# A nanobody against a Bacteroidales single-stranded DNA-binding protein

The target was a single-stranded DNA-binding protein from Bacteroidales.

Target sequence: MDRSLNRIELRGNVGQDARINKVGENTVARFNVATNETYKDRSGNLKEETTWHTVTAWNGKGMPDFARIKKGVCVYVLGRLRQNRYTNAEGEEKVFYEVLASRVSLEEP

Starting nanobody, numbered sequentially along the chain: QVQLQESGGGLVQAGGSLRLSCAASGSVYHNDLLTWYRQAPGKQREWVATMYGGDMRFYASSVEGRFTLSRDNAKNTVYLQMNSLKPEDTAVYYCNLDLILEGYWGQGTQVTVSS

Computed backbone of the complex, before any changes:
Amino acid sequence: MDRSLNRIELRGNVGQDARINKVGENTVARFNVATNETYKDRSGNLKEETTWHTVTAWNGKGMPDFARIKKGVCVYVLGRLRQNRYTNAEGEEKVFYEVLASRVSLEEP
Amino acid sequence: QVQLQESGGGLVQAGGSLRLSCAASGSVYHNDLLTWYRQAPGKQREWVATMYGGDMRFYASSVEGRFTLSRDNAKNTVYLQMNSLKPEDTAVYYCNLDLILEGYWGQGTQVTVSS
């Protein structure tokens, strides 16, 4: 019997200083990470695509001091994709995704 | 762009109940961290309760079993139902909303519990 797989790996740059919240005795950090991909289109033109990823990390094993997650820092993130649903004030259902991290490592430039 | 408004505070006798509301205006997400804090005169601000997502709720030990979080997504409002109130619960209650890249605070609502 096959098990489901839900695994996300990112290496990229933090877009803004992580927001850090205390929840009881736990701490959670939330931030976004930019990843870039360069490719050629059908005409041979060089294109660059940037994707922003929302990351949520709870303190624990595999986590750095969250205060070090600053804008511009290069990070490696291992986690899983989590879908969130929300109805806005206009009654429209919105869906967005986050990476729920199991490991975050700070990398030297 | 997002504004938070607390309401529902007031004067109540010990053993009574109040329901606080934290209403958000604007485009608000509901995978957010919404936290209630309180601050009594002369004391540091104290964590009370946090709602994360639709089903994760956390409470300080001093209020667990007496306070209950709930949410009305259509109104962009989170409630704090406060039962069995004690004089020690007297404080200004603040809500905080964390939208990952930005955070917002309300102005606070006074809760006074007389003995």

All structures and effects on binding described here were computed, and none has been tested by experiment.

## CDR3 and the target's arginines

The first mutant changed the nanobody's aspartate 98 to asparagine, in CDR3, and it tied with the starting design by the score. Asp98 had formed a salt bridge with target Arg19 and a hydrogen bond to target Asn21. The neutral amide gave up both but hydrogen-bonded to Arg19, and the backbone bond to target Arg30 survived. A new salt bridge from binder Asp32 to Arg30 may have compensated. The starting sequence remained the working design.

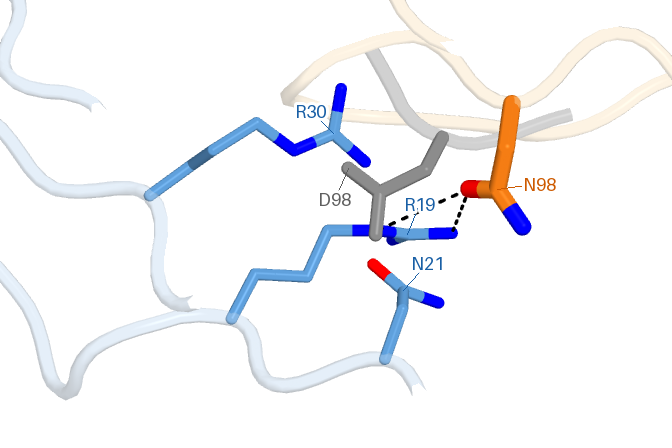
Aspartate 98 to asparagine, with the old side chain in gray, the new one in orange, and target Arg19, Asn21 and Arg30 in blue. The close-ups each come from a single predicted structure, whose polar contacts are dashed; a bond that most other predictions lack is treated as absent in the text.

Mutating isoleucine 100 to threonine, also in CDR3, left the score essentially level. Both branched side chains rested on target Arg30, Phe31 and Thr54, and threonine added a hydrogen bond to Arg30. That bond perhaps only repaid the cost of taking a hydroxyl out of water. Isoleucine stayed.

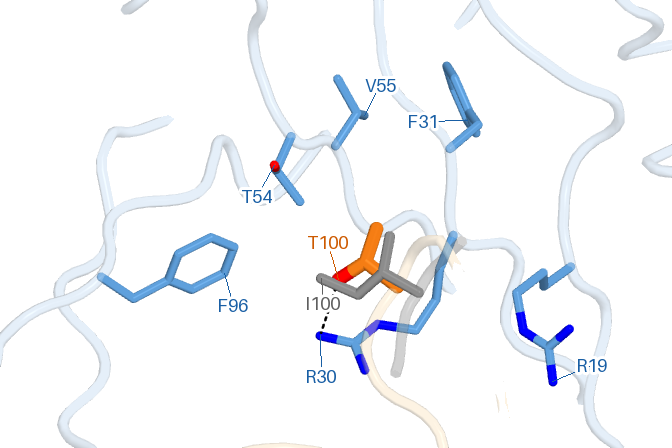
Isoleucine 100 to threonine, shown with target Arg30, Phe31 and Thr54.

Next door, leucine 101 to tyrosine gave a mutant that was superior by the score. Leucine had lain against target Asn32, whereas tyrosine hydrogen-bonded to it and reached across to pack against target Gln16. A broad ring plausibly suited these flat amide groups, although several other contacts shifted too. This mutant became the working design.

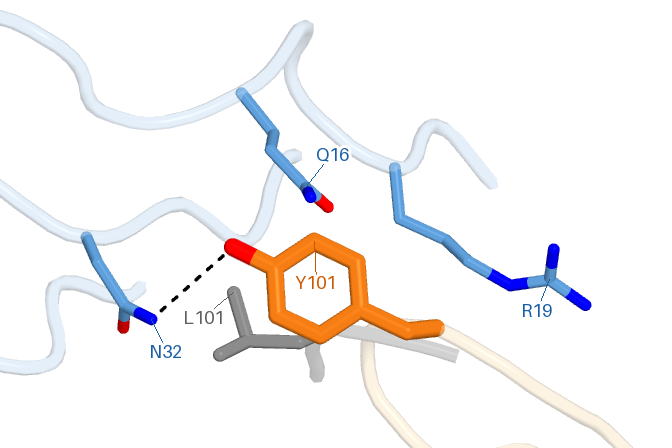
Leucine 101 to tyrosine, beside target Gln16, Arg19 and Asn32.

## The loops along the target's strands

In CDR2, glycine 53 to leucine proved inferior by the score. Glycine had only grazed target Arg82 and Asn84, and leucine packed against both. The added contact may have put a greasy group among polar side chains, or the loop may have needed glycine's backbone freedom. Gly53 was retained.

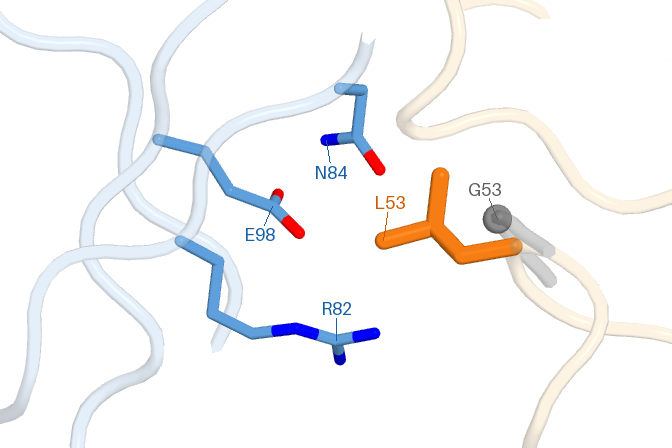
Glycine 53 to leucine, near target Arg82, Asn84 and Glu98.

The mutant carrying histidine 30 to glycine, in CDR1, was superior by the score. Histidine had leaned on target Asn84, Arg85 and Tyr86 and hydrogen-bonded to the Arg85 backbone, while glycine merely brushed Asn84, Tyr86 and Phe96. The contacts alone did not explain the gain; removing the side chain may have let the loop settle more comfortably. Gly30 joined Tyr101 in the working design.

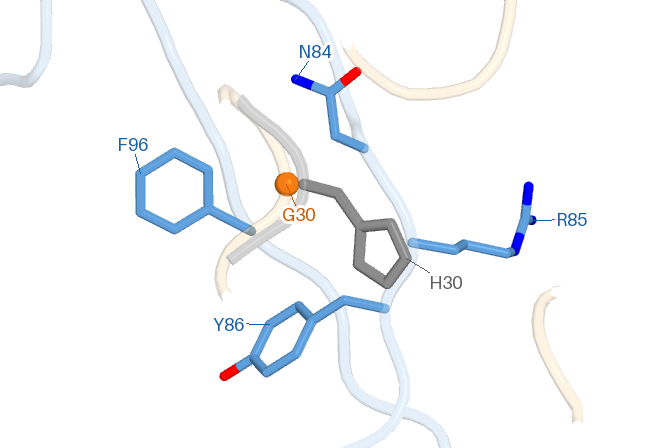
Histidine 30 to glycine, with target Asn84, Arg85, Tyr86 and Phe96.

Back in CDR3, isoleucine 100 to leucine made no appreciable difference to the score. Leucine kept the packing against target Arg30 but lost that against Phe31. Together with the threonine result, this suggested a site tolerant of differently shaped, medium-sized side chains. The mutation was not adopted.

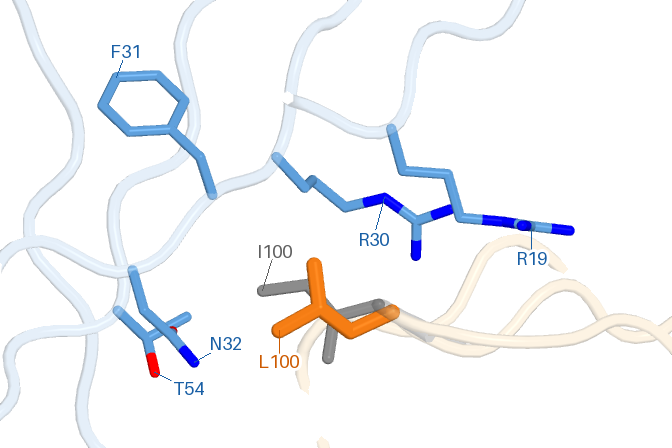
Isoleucine 100 to leucine, among target Arg30, Phe31, Asn32 and Thr54.

## CDR1 and the target's Asn84 to Ala89 stretch

With glycine 30 changed to leucine, the design was inferior by the score. Leucine held no lasting contact with the target, so even glycine's light touch on Asn84, Tyr86 and Phe96 was gone. A backbone hydrogen bond between framework Asn73 and target Thr87 also disappeared. The bulk seemed to displace the loop, and glycine stayed.

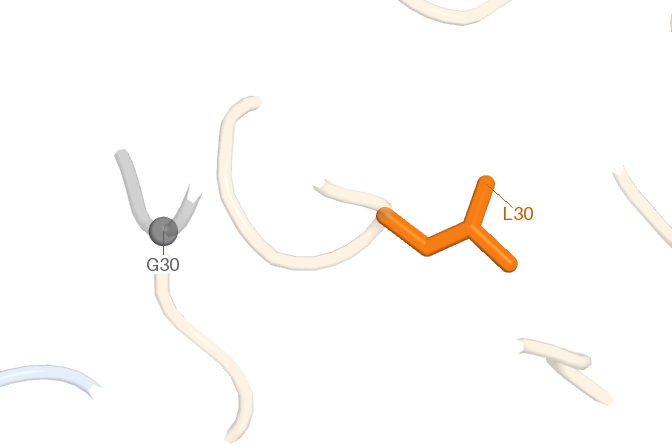
Glycine 30 to leucine, with the old binder laid onto the new pose and no target residue near enough to be drawn.

Valine 28 to arginine came out even with the working design by the score. Valine had packed against the ring of target Tyr86, which arginine scarcely reached. That hydrophobic contact apparently contributed little, and the new charge found no partner. Val28 was left in place.

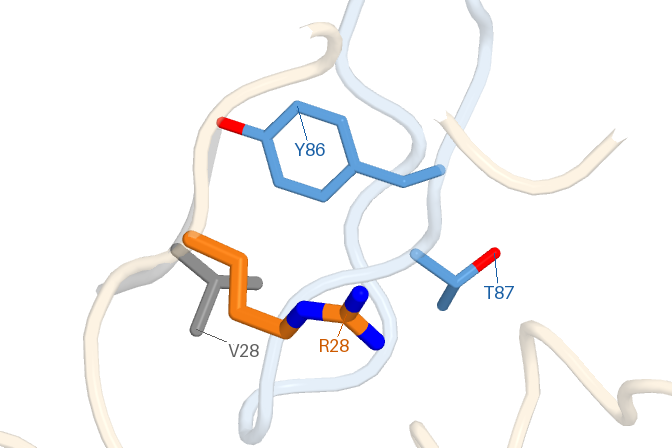
Valine 28 to arginine, next to target Tyr86 and Thr87.

The score rated glycine 30 to asparagine inferior to the working design. Asparagine packed against target Asn84 and hydrogen-bonded to the Arg85 backbone, much as histidine had, while the bond between binder Asn73 and target Thr87 was again lost. Aromatic, aliphatic and polar side chains had now all fared worse than glycine, pointing to a need for room or an unusual backbone shape. Glycine was kept.

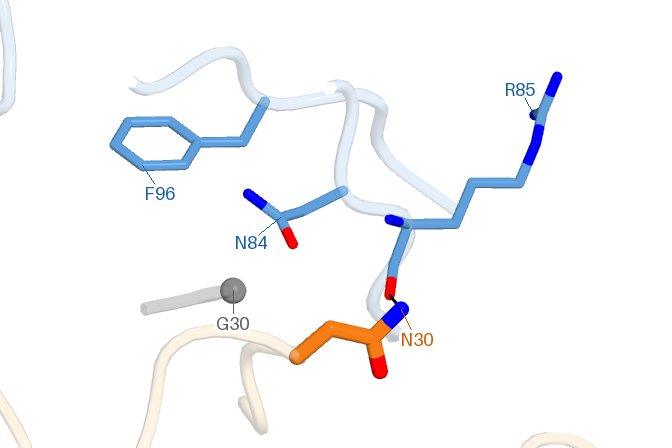
Glycine 30 to asparagine, facing target Asn84, Arg85 and Phe96.

Earlier in the loop, glycine 26 to leucine was neutral by the score and was set aside. Glycine had skimmed target Thr87, Asn88 and Ala89, and leucine made no persistent contact. The bond from binder Asn73 to Thr87 vanished here without penalty, so its loss was unlikely to be the whole explanation at position 30.

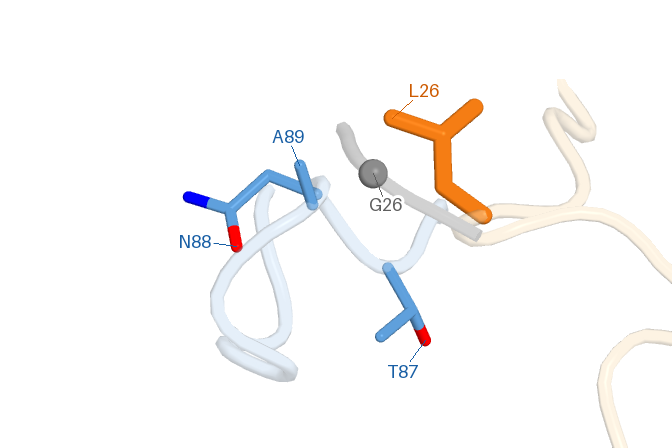
Glycine 26 to leucine, with the old binder laid onto the new pose, near target Thr87, Asn88 and Ala89.

## The target's Trp58 patch and the interface rim

Changing tyrosine 52 to arginine in CDR2 produced a mutant far inferior by the score. Tyrosine had packed against target Thr56 and Trp58 while hydrogen-bonding to Thr56 and Glu98. Arginine kept a bond to Thr56 and made a salt bridge with Glu98, but it lost the packing and brought its positive charge close to target Arg82. The salt bridge probably could not offset both the missing ring and the repulsion. Tyr52 remained.

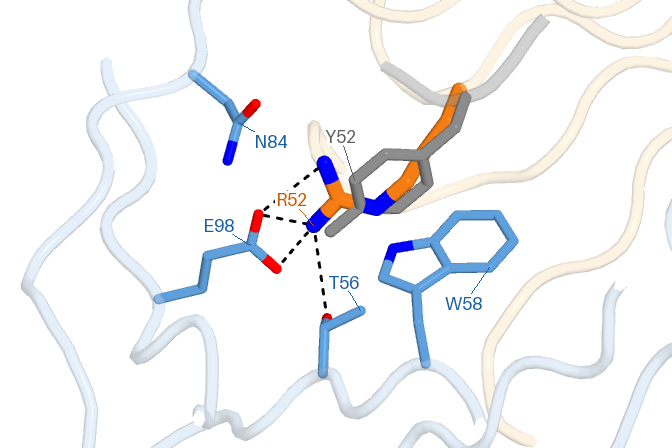
Tyrosine 52 to arginine, with target Thr56, Trp58 and Glu98.

In CDR3, leucine 99 to valine neither raised nor lowered the score appreciably. Both residues engaged the target through a backbone hydrogen bond to Arg19, which a smaller hydrophobic side chain could preserve. The working design kept leucine.

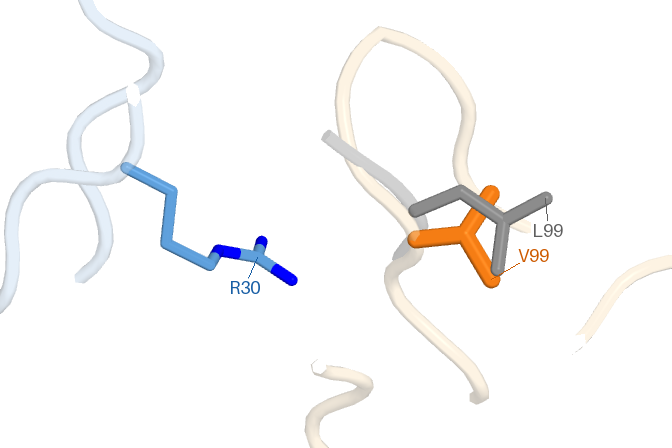
Leucine 99 to valine, shown with target Arg30.

Serine 27 to lysine, in CDR1, was likewise on a par with the working design by the score. Serine had just reached target Ala89, and lysine found no stable partner, presumably facing solvent. The bond between binder Asn73 and target Thr87 again dropped out at no evident cost. Serine was retained.

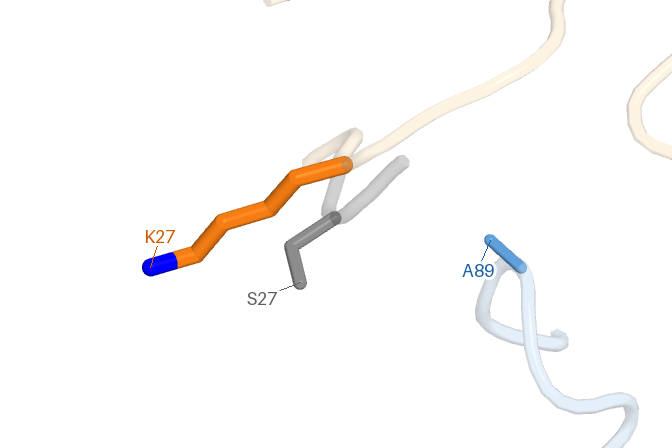
Serine 27 to lysine, near target Ala89.

When phenylalanine 58 was mutated to valine in CDR2, the result was inferior by the score. The ring had spanned target Val23 and Trp58, but valine reached only Val23. As at position 52, losing an aromatic contact with the target's tryptophan was the likely cost, and Phe58 stayed.

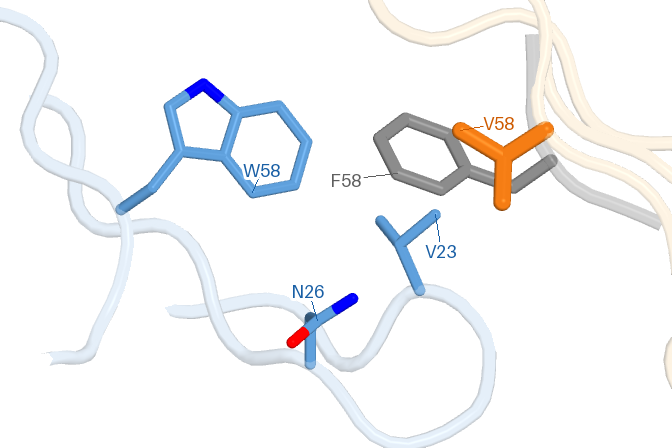
Phenylalanine 58 to valine, against target Val23, Asn26 and Trp58.

## CDR3 and CDR1 around target Arg19 and Arg30

The tyrosine 101 to phenylalanine mutant matched the working design by the score. In the working design's model, tyrosine by now only lightly touched target Gln16 and Arg19, while phenylalanine packed against Gln16. The hydroxyl appeared dispensable, suggesting that the earlier gain over leucine owed more to the ring than to the hydrogen bond with target Asn32. Tyrosine was carried forward.

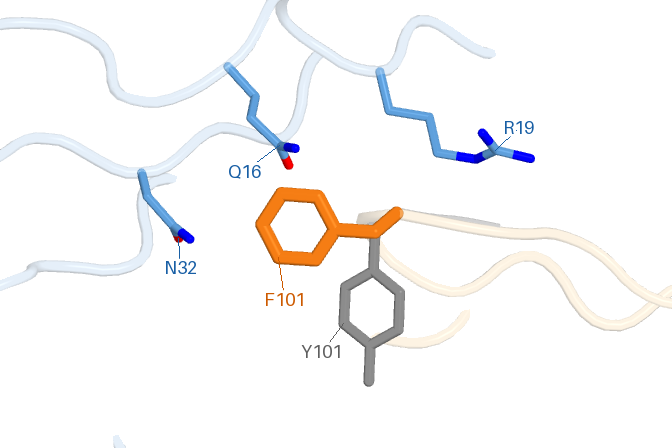
Tyrosine 101 to phenylalanine, beside target Gln16, Arg19 and Asn32.

For glutamate 102 to tyrosine, the score was about unchanged. Both residues sat at the fringe of target Arg19. Glutamate had formed no salt bridge there, so there was probably little to lose by removing its charge, and the ring gained no packing. Glu102 was kept.

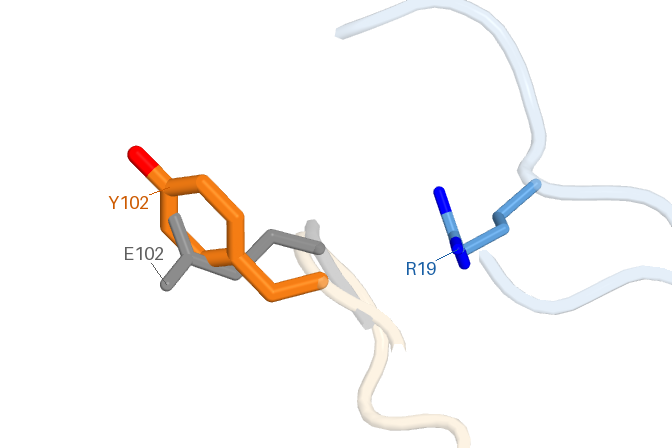
Glutamate 102 to tyrosine, near target Arg19.

Leucine 33 to tryptophan, in CDR1, was far inferior by the score. Leucine had nestled among target Asn21, Val23, Val28 and Arg30, and with tryptophan the complex could no longer be placed reliably. The indole was most likely too large for this enclosed spot, and the mutation was discarded.

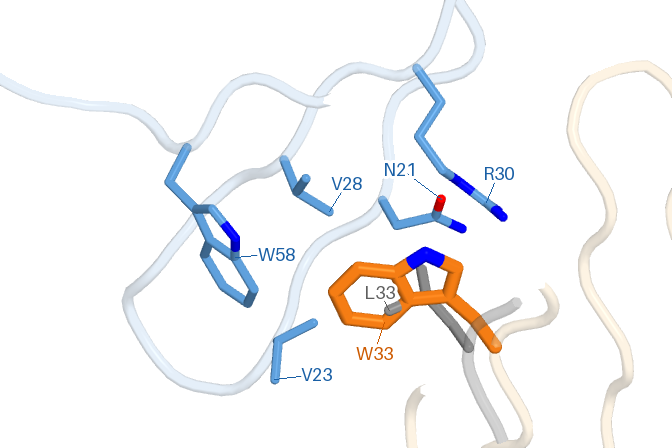
Leucine 33 to tryptophan, among target Asn21, Val23, Val28 and Arg30.

Mutating leucine 99 to threonine in CDR3 yielded a design superior by the score. The backbone hydrogen bond to target Arg19 was the same as before, so the contacts did not account for the gain. Since the similarly shaped valine had changed nothing, the hydroxyl may have helped, perhaps by suiting polar surroundings or steadying the loop. Thr99 entered the working design.

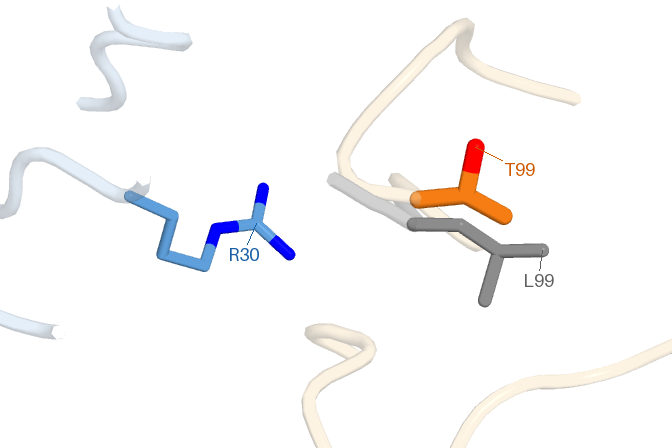
Leucine 99 to threonine, shown with target Arg30.

## The interface as a whole

The best design carried three mutations: histidine 30 to glycine, leucine 99 to threonine and leucine 101 to tyrosine. It was far superior to the start by the score, although its interface was predicted with only moderate confidence.

Final nanobody: QVQLQESGGGLVQAGGSLRLSCAASGSVYGNDLLTWYRQAPGKQREWVATMYGGDMRFYASSVEGRFTLSRDNAKNTVYLQMNSLKPEDTAVYYCNLDTIYEGYWGQGTQVTVSS

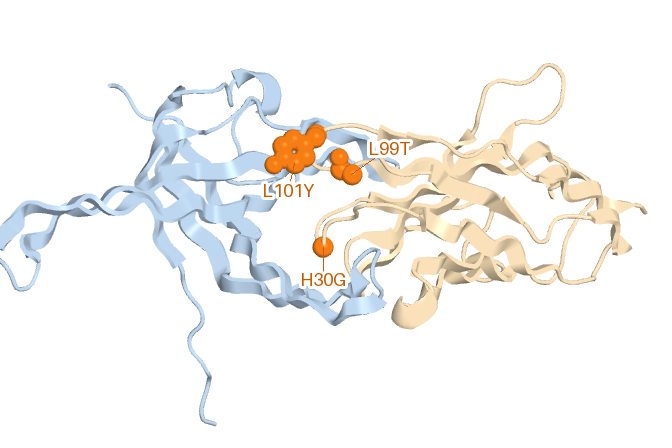
The whole final complex, with the target in pale blue, the binder in pale orange and the side chains that differ from the start as orange spheres.

The predictions favored a binder that covered the target's Val23 and Trp58 patch with rings: Tyr52, whose hydroxyl also reached target Thr56 and Glu98, and Phe58. Binder Trp47, Thr50 and Met56 added packing there, and Asp55 paired with target Arg82, though none of these four was varied. Position 33 called for a moderate hydrophobic side chain such as leucine, against target Asn21 and Arg30.

In CDR3, the models favored backbone hydrogen bonds to target Gln16, Arg19 and Arg30, with threonine at binder position 99 and an aromatic ring at 101. Asp98 formed salt bridges with both arginines, although asparagine had served equally well in the starting design. Position 100 accepted isoleucine, leucine or threonine, and the peripheral positions 26, 27, 28 and 102 tolerated the substitutions tried.

The predictions argued against replacing glycine at binder positions 30 and 53, crowding position 33, shrinking the ring at 58, or putting a positive charge at 52 beside target Arg82. Extra contacts were a poor guide on their own: near target Asn84, the models preferred glycine even to side chains that touched more of the target.